Target, bacterial RNA-binding protein S4 (possibly one domain of it): MTITSCRIDKWLWAVRIFRTRSLAKEACTKGNVRLNATVAKASSQVKSGDKIAVKLKARSLDLVVLDVLEKRVGASSVVDYCLDVSPPKSTQTALPASRNTAIRDRGAGRPTKRDRRNIDKLRGR

Starting binder, a 124-residue nanobody (VHH): QVQLVESGGGLVQAGDSLTLSCAASGRLGLRVIYGWFRQHPGKEREFVASIESLEGDTYYADSVKGRFTISRDDVKNMVYLQMNSLKPEDTAVYYCAANQEGDDESAPSEYEYWGQGTQVTVSS

Predicted structure:
Amino acid sequence: MTITSCRIDKWLWAVRIFRTRSLAKEACTKGNVRLNATVAKASSQVKSGDKIAVKLKARSLDLVVLDVLEKRVGASSVVDYCLDVSPPKSTQTALPASRNTAIRDRGAGRPTKRDRRNIDKLRGR
Amino acid sequence: QVQLVESGGGLVQAGDSLTLSCAASGRLGLRVIYGWFRQHPGKEREFVASIESLEGDTYYADSVKGRFTISRDDVKNMVYLQMNSLKPEDTAVYYCAANQEGDDESAPSEYEYWGQGTQVTVSS
């Protein structure tokens, strides 16, 4: 390990919370990412031990930075860098099939179903 | 390091319903795309449905739209395929697969882990 901090948008992408750096940066710009309870900029620096809250369209994540990194890691390695301390999600299933008619939807920055609770979790920091 | 075990296949009549289950275990990342694929006799595997583990997005092949529903139990890490209004053309071996590295939910080559498959046979 040669670094002690890195950008939060890079870290979120590197541990596979977001598929691309641009999506991670967008989440920060929208105020959906908090670092140690404070709304984070995409350039905010993270280090081991930091707590990150991420609001996604259908849920919120509470993460602890176990280590920082410079590049996107393989999915099996994510657990070495990122600890998920989120409350367990209920057995909520996908909406009925009539919601989704495409085999694949590229560039799917899908609007999440608006959920007052997700917003409250993120804003309560 | 990830294992997938399908169950629930069998012989049913046209019009019947059937639920397939897939138990996932091992070193799973936070963001995983689970897919169901099927292989008709003499053909290549084809995409049926997928569900993404973090946000719950689902996608379906046109041939099953409105009849099949994919769902996931996050606590048990089980993936289900509810198949309604089954037709003889749905007869195939159904495979559960997991894609942790790639971005294309419908491409078999993007899925790193595969189950052994479960046979579904629909009689007319």

The site combines nonpolar target residues such as I17, L56 and L61 with basic ones such as R16, R19, K57 and K89. The starting binder places CDR1 against the target's I17 and D84, CDR2 against L56, K57 and L61, and CDR3 against R16, R19 and A75. Numbering runs sequentially along each chain, without an antibody scheme. All structures and binding changes here are computed, and none is measured in the lab. Each variant is one edit to the parent sequence, the best design up to that point.

Relative to the parent sequence, S106->T in CDR3 is predicted to leave the association with the target about the same. Neither serine nor threonine keeps a steady contact with the target, so the added methyl group has no evident partner. The pose shifts, and S106 is kept.

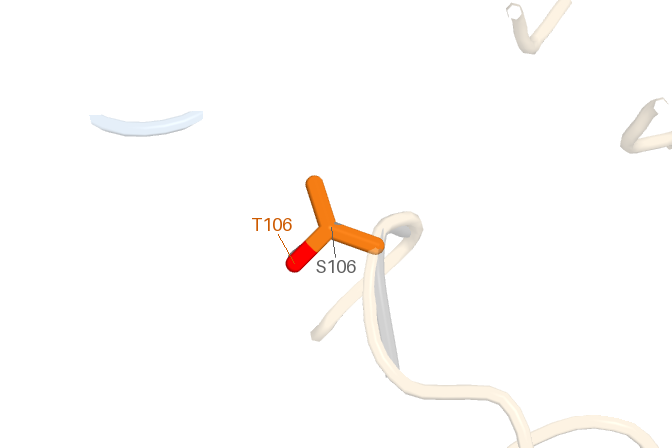
S106->T, with the old binder laid onto the new pose and no target residue near enough to draw; close-ups show the old side chain in gray, the new one in orange and target residues in blue. These views use one predicted model apiece and draw its polar contacts as dashes; the discussion ignores those that don't recur across predictions.

The interface after D103->L in CDR3 is modelled as about as stable as before. The aspartate forms a salt bridge with the target's R19, whereas leucine packs against that arginine. The pose shifts, and the binder's E101 stops packing against target A75. Nonpolar contact may roughly make up for the lost charge pair. D103 stays.

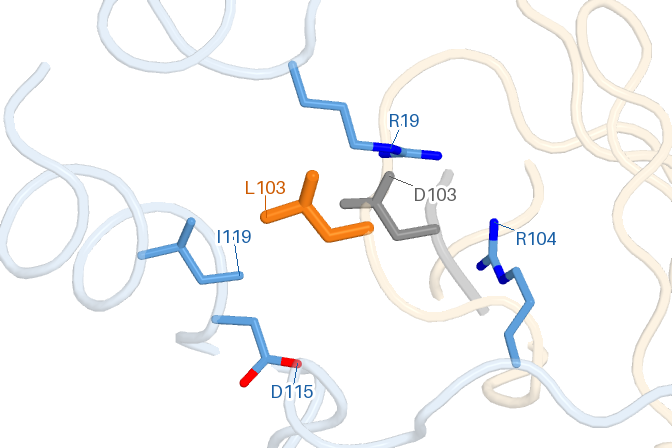
D103->L, with target R19, R104, D115 and I119.

The L54->F change in CDR2 is predicted to hurt binding. Leucine rests against the target's L56 and L61, and with phenylalanine the binder cannot be placed reliably. Both side chains are hydrophobic, so the trouble may be the size and rigidity of the ring. The edit is dropped.

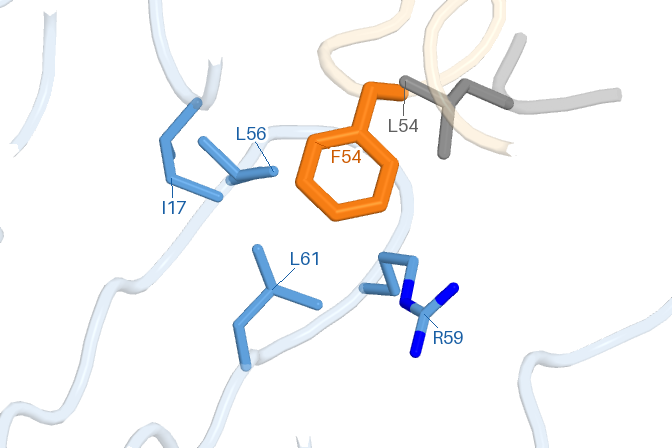
L54->F, with target I17, L56, R59 and L61.

Relative to the parent sequence, L54->Y weakens the predicted association. The modelled pose is again uncertain, leaving no dependable replacement for leucine's contacts with target L56 and L61. Adding a hydroxyl apparently does not make a ring acceptable here, and L54 remains.

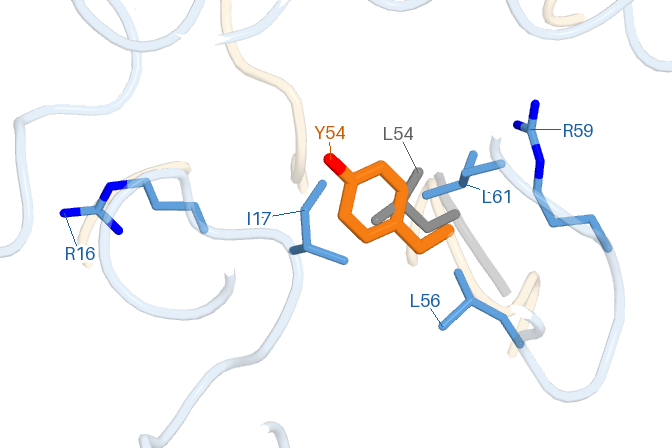
L54->Y laid onto the earlier design's pose, with target R16, I17, L56, R59 and L61.

The interface after Y59->K in CDR2 is predicted to be more stable. Tyrosine lies against the target's R104, while lysine has no lasting target contact. As the pose shifts, the binder's L54 gains contact with target I17, and its R27 loses a hydrogen bond to the backbone of target S76. The benefit may come from this repositioning, since lysine's own contacts do not explain it. This variant becomes the parent sequence.

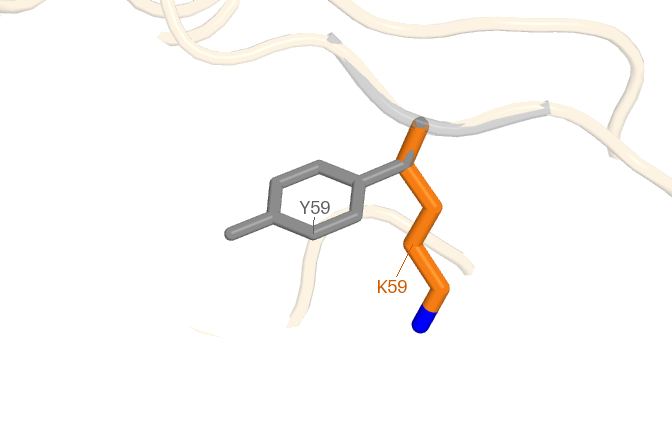
Y59->K, with the old binder laid onto the new pose and no target residue within drawing range.

The L54->A change is predicted to hurt binding greatly. Leucine now touches the target's I17, L56 and L61, and the alanine variant has no well-defined pose. A methyl group is probably too small to fill this space, so the position seems sensitive to too little bulk as well as too much. The edit is discarded.

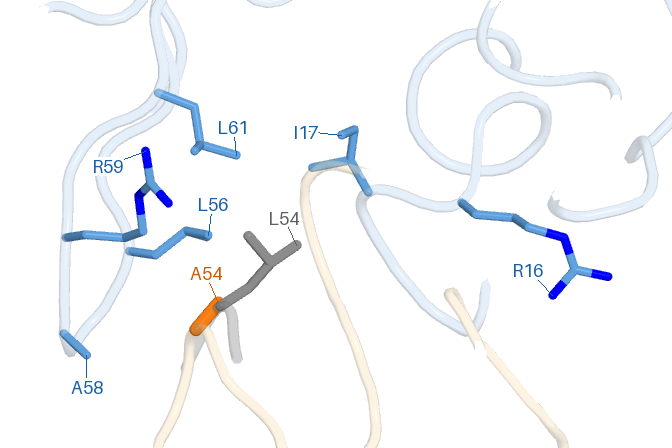
L54->A, with target R16, I17, L56, A58, R59 and L61.

Relative to the parent sequence, L30->R in CDR1 greatly weakens the computed association. Leucine packs against the target's D84, near I17, L61 and L63. Arginine could in principle pair with that aspartate, but no trustworthy pose emerges. A long, charged side chain may fit poorly among those nonpolar neighbors. L30 is retained.

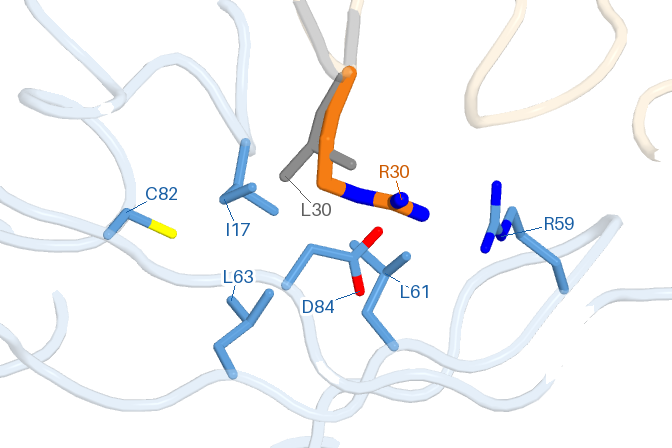
L30->R laid onto the earlier design's pose, with target I17, R59, L61, L63, C82 and D84.

The interface after E55->V in CDR2 is expected to be less stable. Glutamate lies along the target's L56 and K57 and hydrogen-bonds to the K57 backbone. Valine is shorter and has no polar group to make that bond, which may be why its pose is uncertain. The edit is not kept.

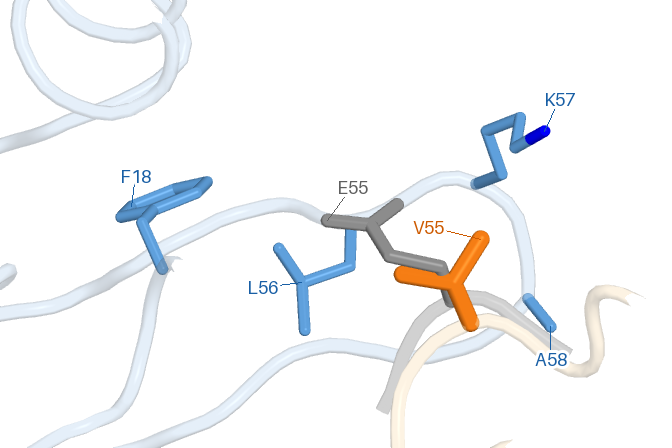
E55->V, with target F18, L56, K57 and A58.

The L54->W change hurts predicted binding. With tryptophan replacing the leucine that contacts target I17, L56 and L61, the binder has no reliable placement. This agrees with the idea that aromatic rings are too bulky for the spot, and the parent sequence is unchanged.

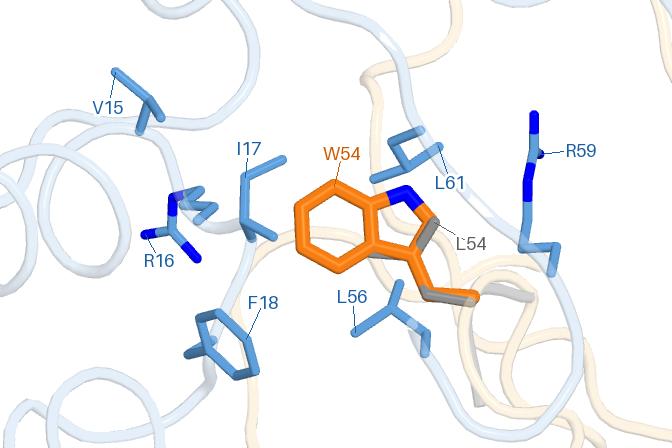
L54->W laid onto the earlier design's pose, with target V15, R16, I17, F18, L56, R59 and L61.

Relative to the parent sequence, S53->D in CDR2 weakens the modelled association. Serine only grazes the target's R59, and in the shifted pose aspartate only grazes target K89. The new negative charge finds no salt bridge despite the basic surroundings, but such faint contacts do not explain the loss. S53 stays.

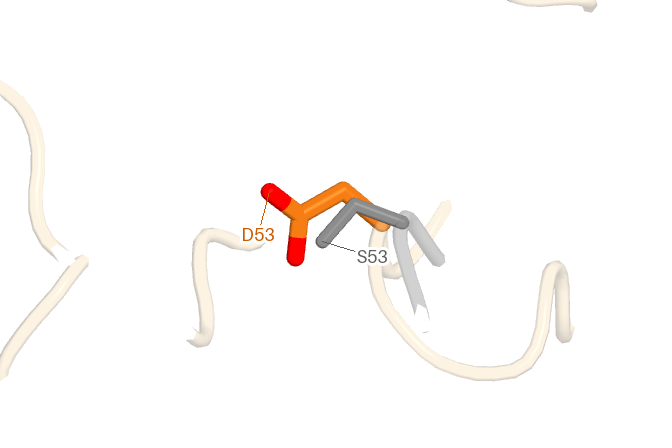
S53->D, with no target residue close enough to draw.

The interface after R31->G in CDR1 is predicted to be much less stable. The binder's arginine sits near the target's R19 and R72, an apparent repulsion, but it also packs against R19. Glycine removes both repulsion and packing, and the pose becomes uncertain. The packing may outweigh the like charges, or glycine may loosen the loop. R31 is kept.

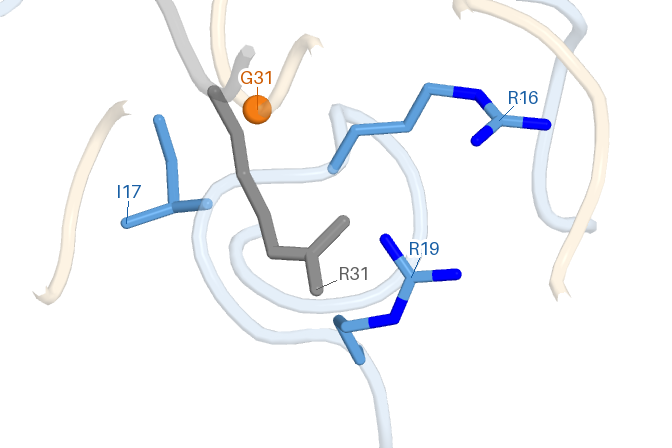
R31->G, with target R16, I17 and R19.

The L54->Y change, this time in the parent sequence carrying K59, is predicted to hurt binding greatly. Leucine's contacts with target I17, L56 and L61 give way to an unresolved pose. The ring seems no easier to accommodate in this background, and the edit is dropped.

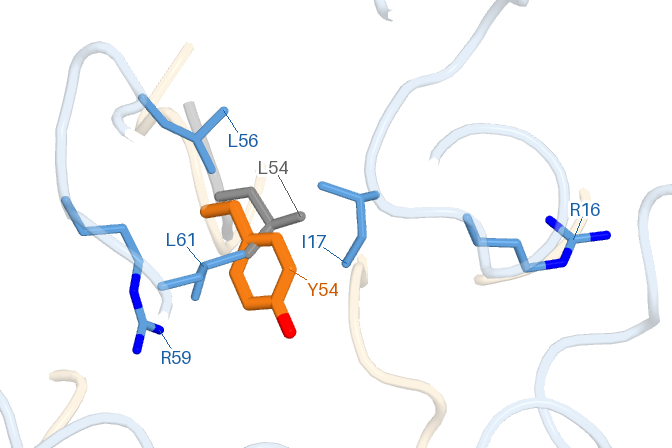
L54->Y in the K59 background, laid onto the earlier design's pose, with target R16, I17, L56, R59 and L61.

Relative to the parent sequence, L30->Y greatly weakens the predicted association. Leucine's packing against target D84 has no dependable counterpart, because the variant cannot be positioned with confidence. Tyrosine and arginine are both larger and more polar than leucine, which suggests a snug site suited to a compact aliphatic group. L30 remains.

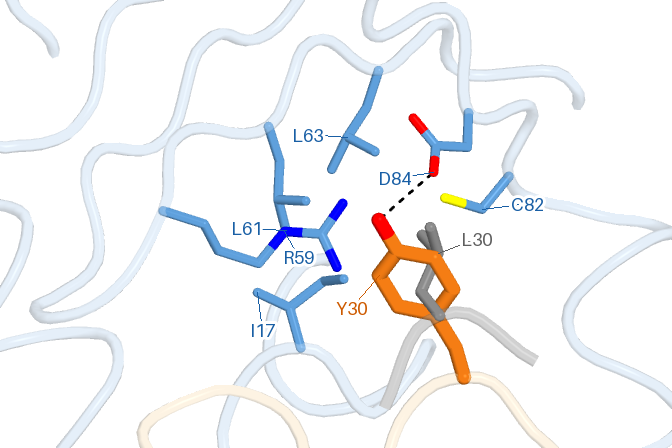
L30->Y, with target I17, R59, L61, L63, C82 and D84.

The interface after E55->Q is predicted to be much more stable. Glutamine keeps the contact with target L56 and the hydrogen bond to the K57 backbone, though it no longer packs against K57. The pose shifts and brings the binder's L30 against target L61. Taken with valine, this suggests that the position needs reach and a polar tip more than a negative charge. An amide can also donate hydrogen bonds, which a carboxylate cannot. Q55 joins K59 in the parent sequence.

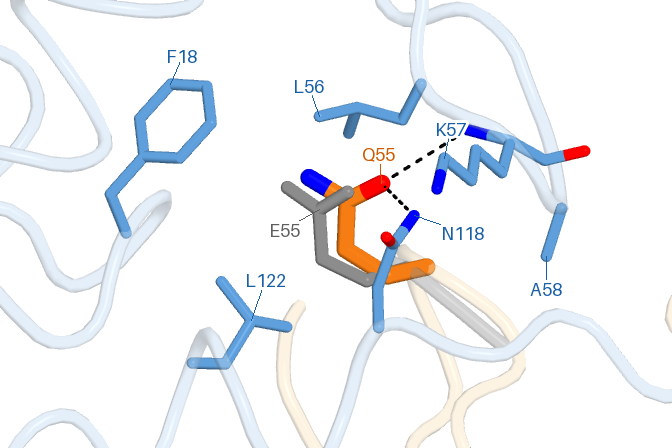
E55->Q, with the old binder laid onto the new pose, and target F18, L56, K57, A58, N118 and L122.

The L54->N change is predicted to help binding. In the parent sequence, leucine packs against target I17, L56, R59 and L61 and makes a backbone-to-backbone hydrogen bond with A58. Asparagine keeps the L56 contact and the A58 bond. It adds hydrogen bonds to R59 and the I17 backbone, along with a backbone-to-backbone bond with K57.

In the shifted pose, the binder's L30 backbone bonds to target R59, and its framework D74 packs against the same arginine. Contacts between binder L30 and target L61, and between binder V75 and target K89, are lost. Asparagine is close to leucine in size and shape, so it probably fits where alanine and the aromatics do not, while satisfying nearby polar groups. N54 is carried forward.

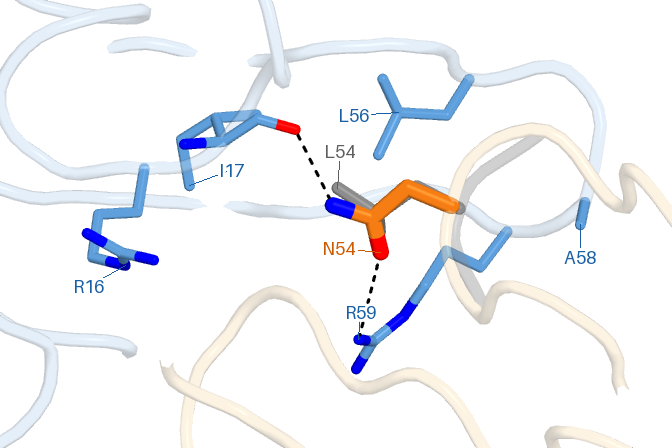
L54->N, with the old binder laid onto the new pose, and target R16, I17, L56, A58 and R59.

Relative to the parent sequence, E101->D in CDR3 leaves the predicted association essentially unaltered. Both residues bond through their backbone to target R16, pack against A75 and hydrogen-bond to the A75 backbone. Aspartate gains a salt bridge with R16 and loses contact with G74. These changes may cancel, although the binder adopts a different pose, which complicates the comparison. E101 stays.

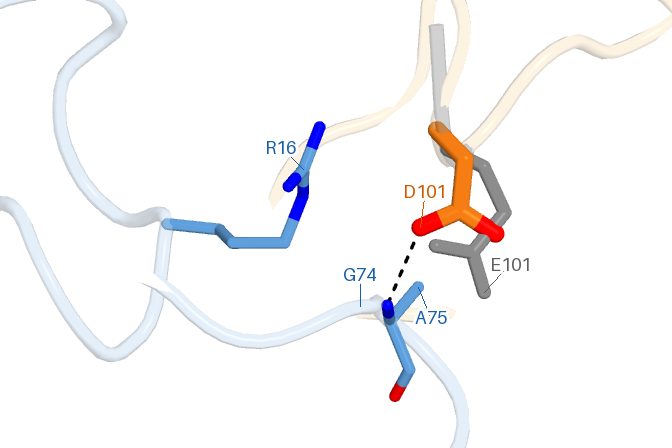
E101->D, with the old binder laid onto the new pose, and target R16, G74 and A75.

The interface after S106->T, now alongside N54, Q55 and K59, is computed to be about as stable as before. The pose shifts, but neither side chain holds a target contact, and S106 is retained.

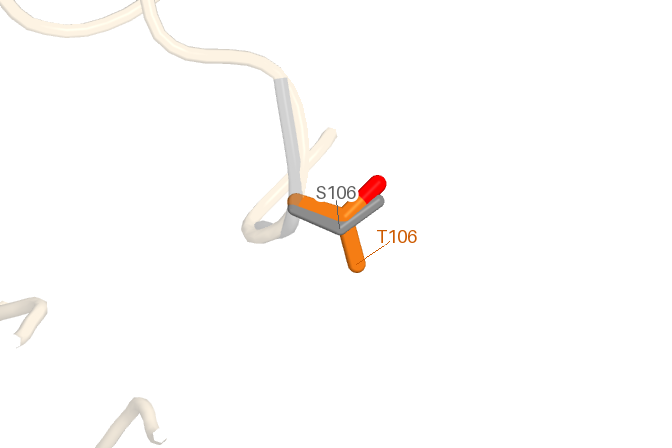
S106->T in the updated background, with the old binder laid onto the new pose and no target residue near enough to draw.

The best design overall carries Y59->K, E55->Q and L54->N, all in CDR2. It has a confidently modelled interface and is predicted to bind far better than the starting binder.

Final sequence: QVQLVESGGGLVQAGDSLTLSCAASGRLGLRVIYGWFRQHPGKEREFVASIESNQGDTKYADSVKGRFTISRDDVKNMVYLQMNSLKPEDTAVYYCAANQEGDDESAPSEYEYWGQGTQVTVSS

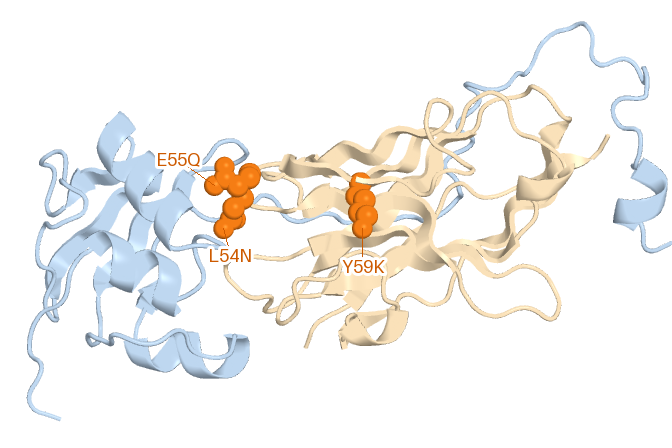
The whole final complex, with the target in pale blue, the binder in pale orange and side chains that differ from the start as orange spheres.

Against this target, the predictions favor a CDR2 that hydrogen-bonds to the backbone around the target's I17, K57 and A58. Binder position 54 does best with a medium-sized amide, tested only alongside Q55, and position 55 with a long, neutral, polar side chain, which in the final model rests against target K57. Lysine is favored over tyrosine at binder position 59, probably indirectly. In CDR1, the predictions favor leucine at 30, against target I17 and D84, and arginine over glycine at 31, against target R19.

The final model also draws on framework D74, which forms salt bridges with target R59 and K89, and on CDR3 residues Q100 and E101, which contact target R16 and A75. Of these, only 101 is varied, and it accepts either acidic residue. Binder positions 103 and 106 tolerate leucine and threonine, respectively. The predictions disfavor aromatics or alanine at 54, arginine or tyrosine at 30, glycine at 31, valine at 55 and aspartate at 53. Although the site is basic, fit and hydrogen bonding appear to be better guides than charge matching alone.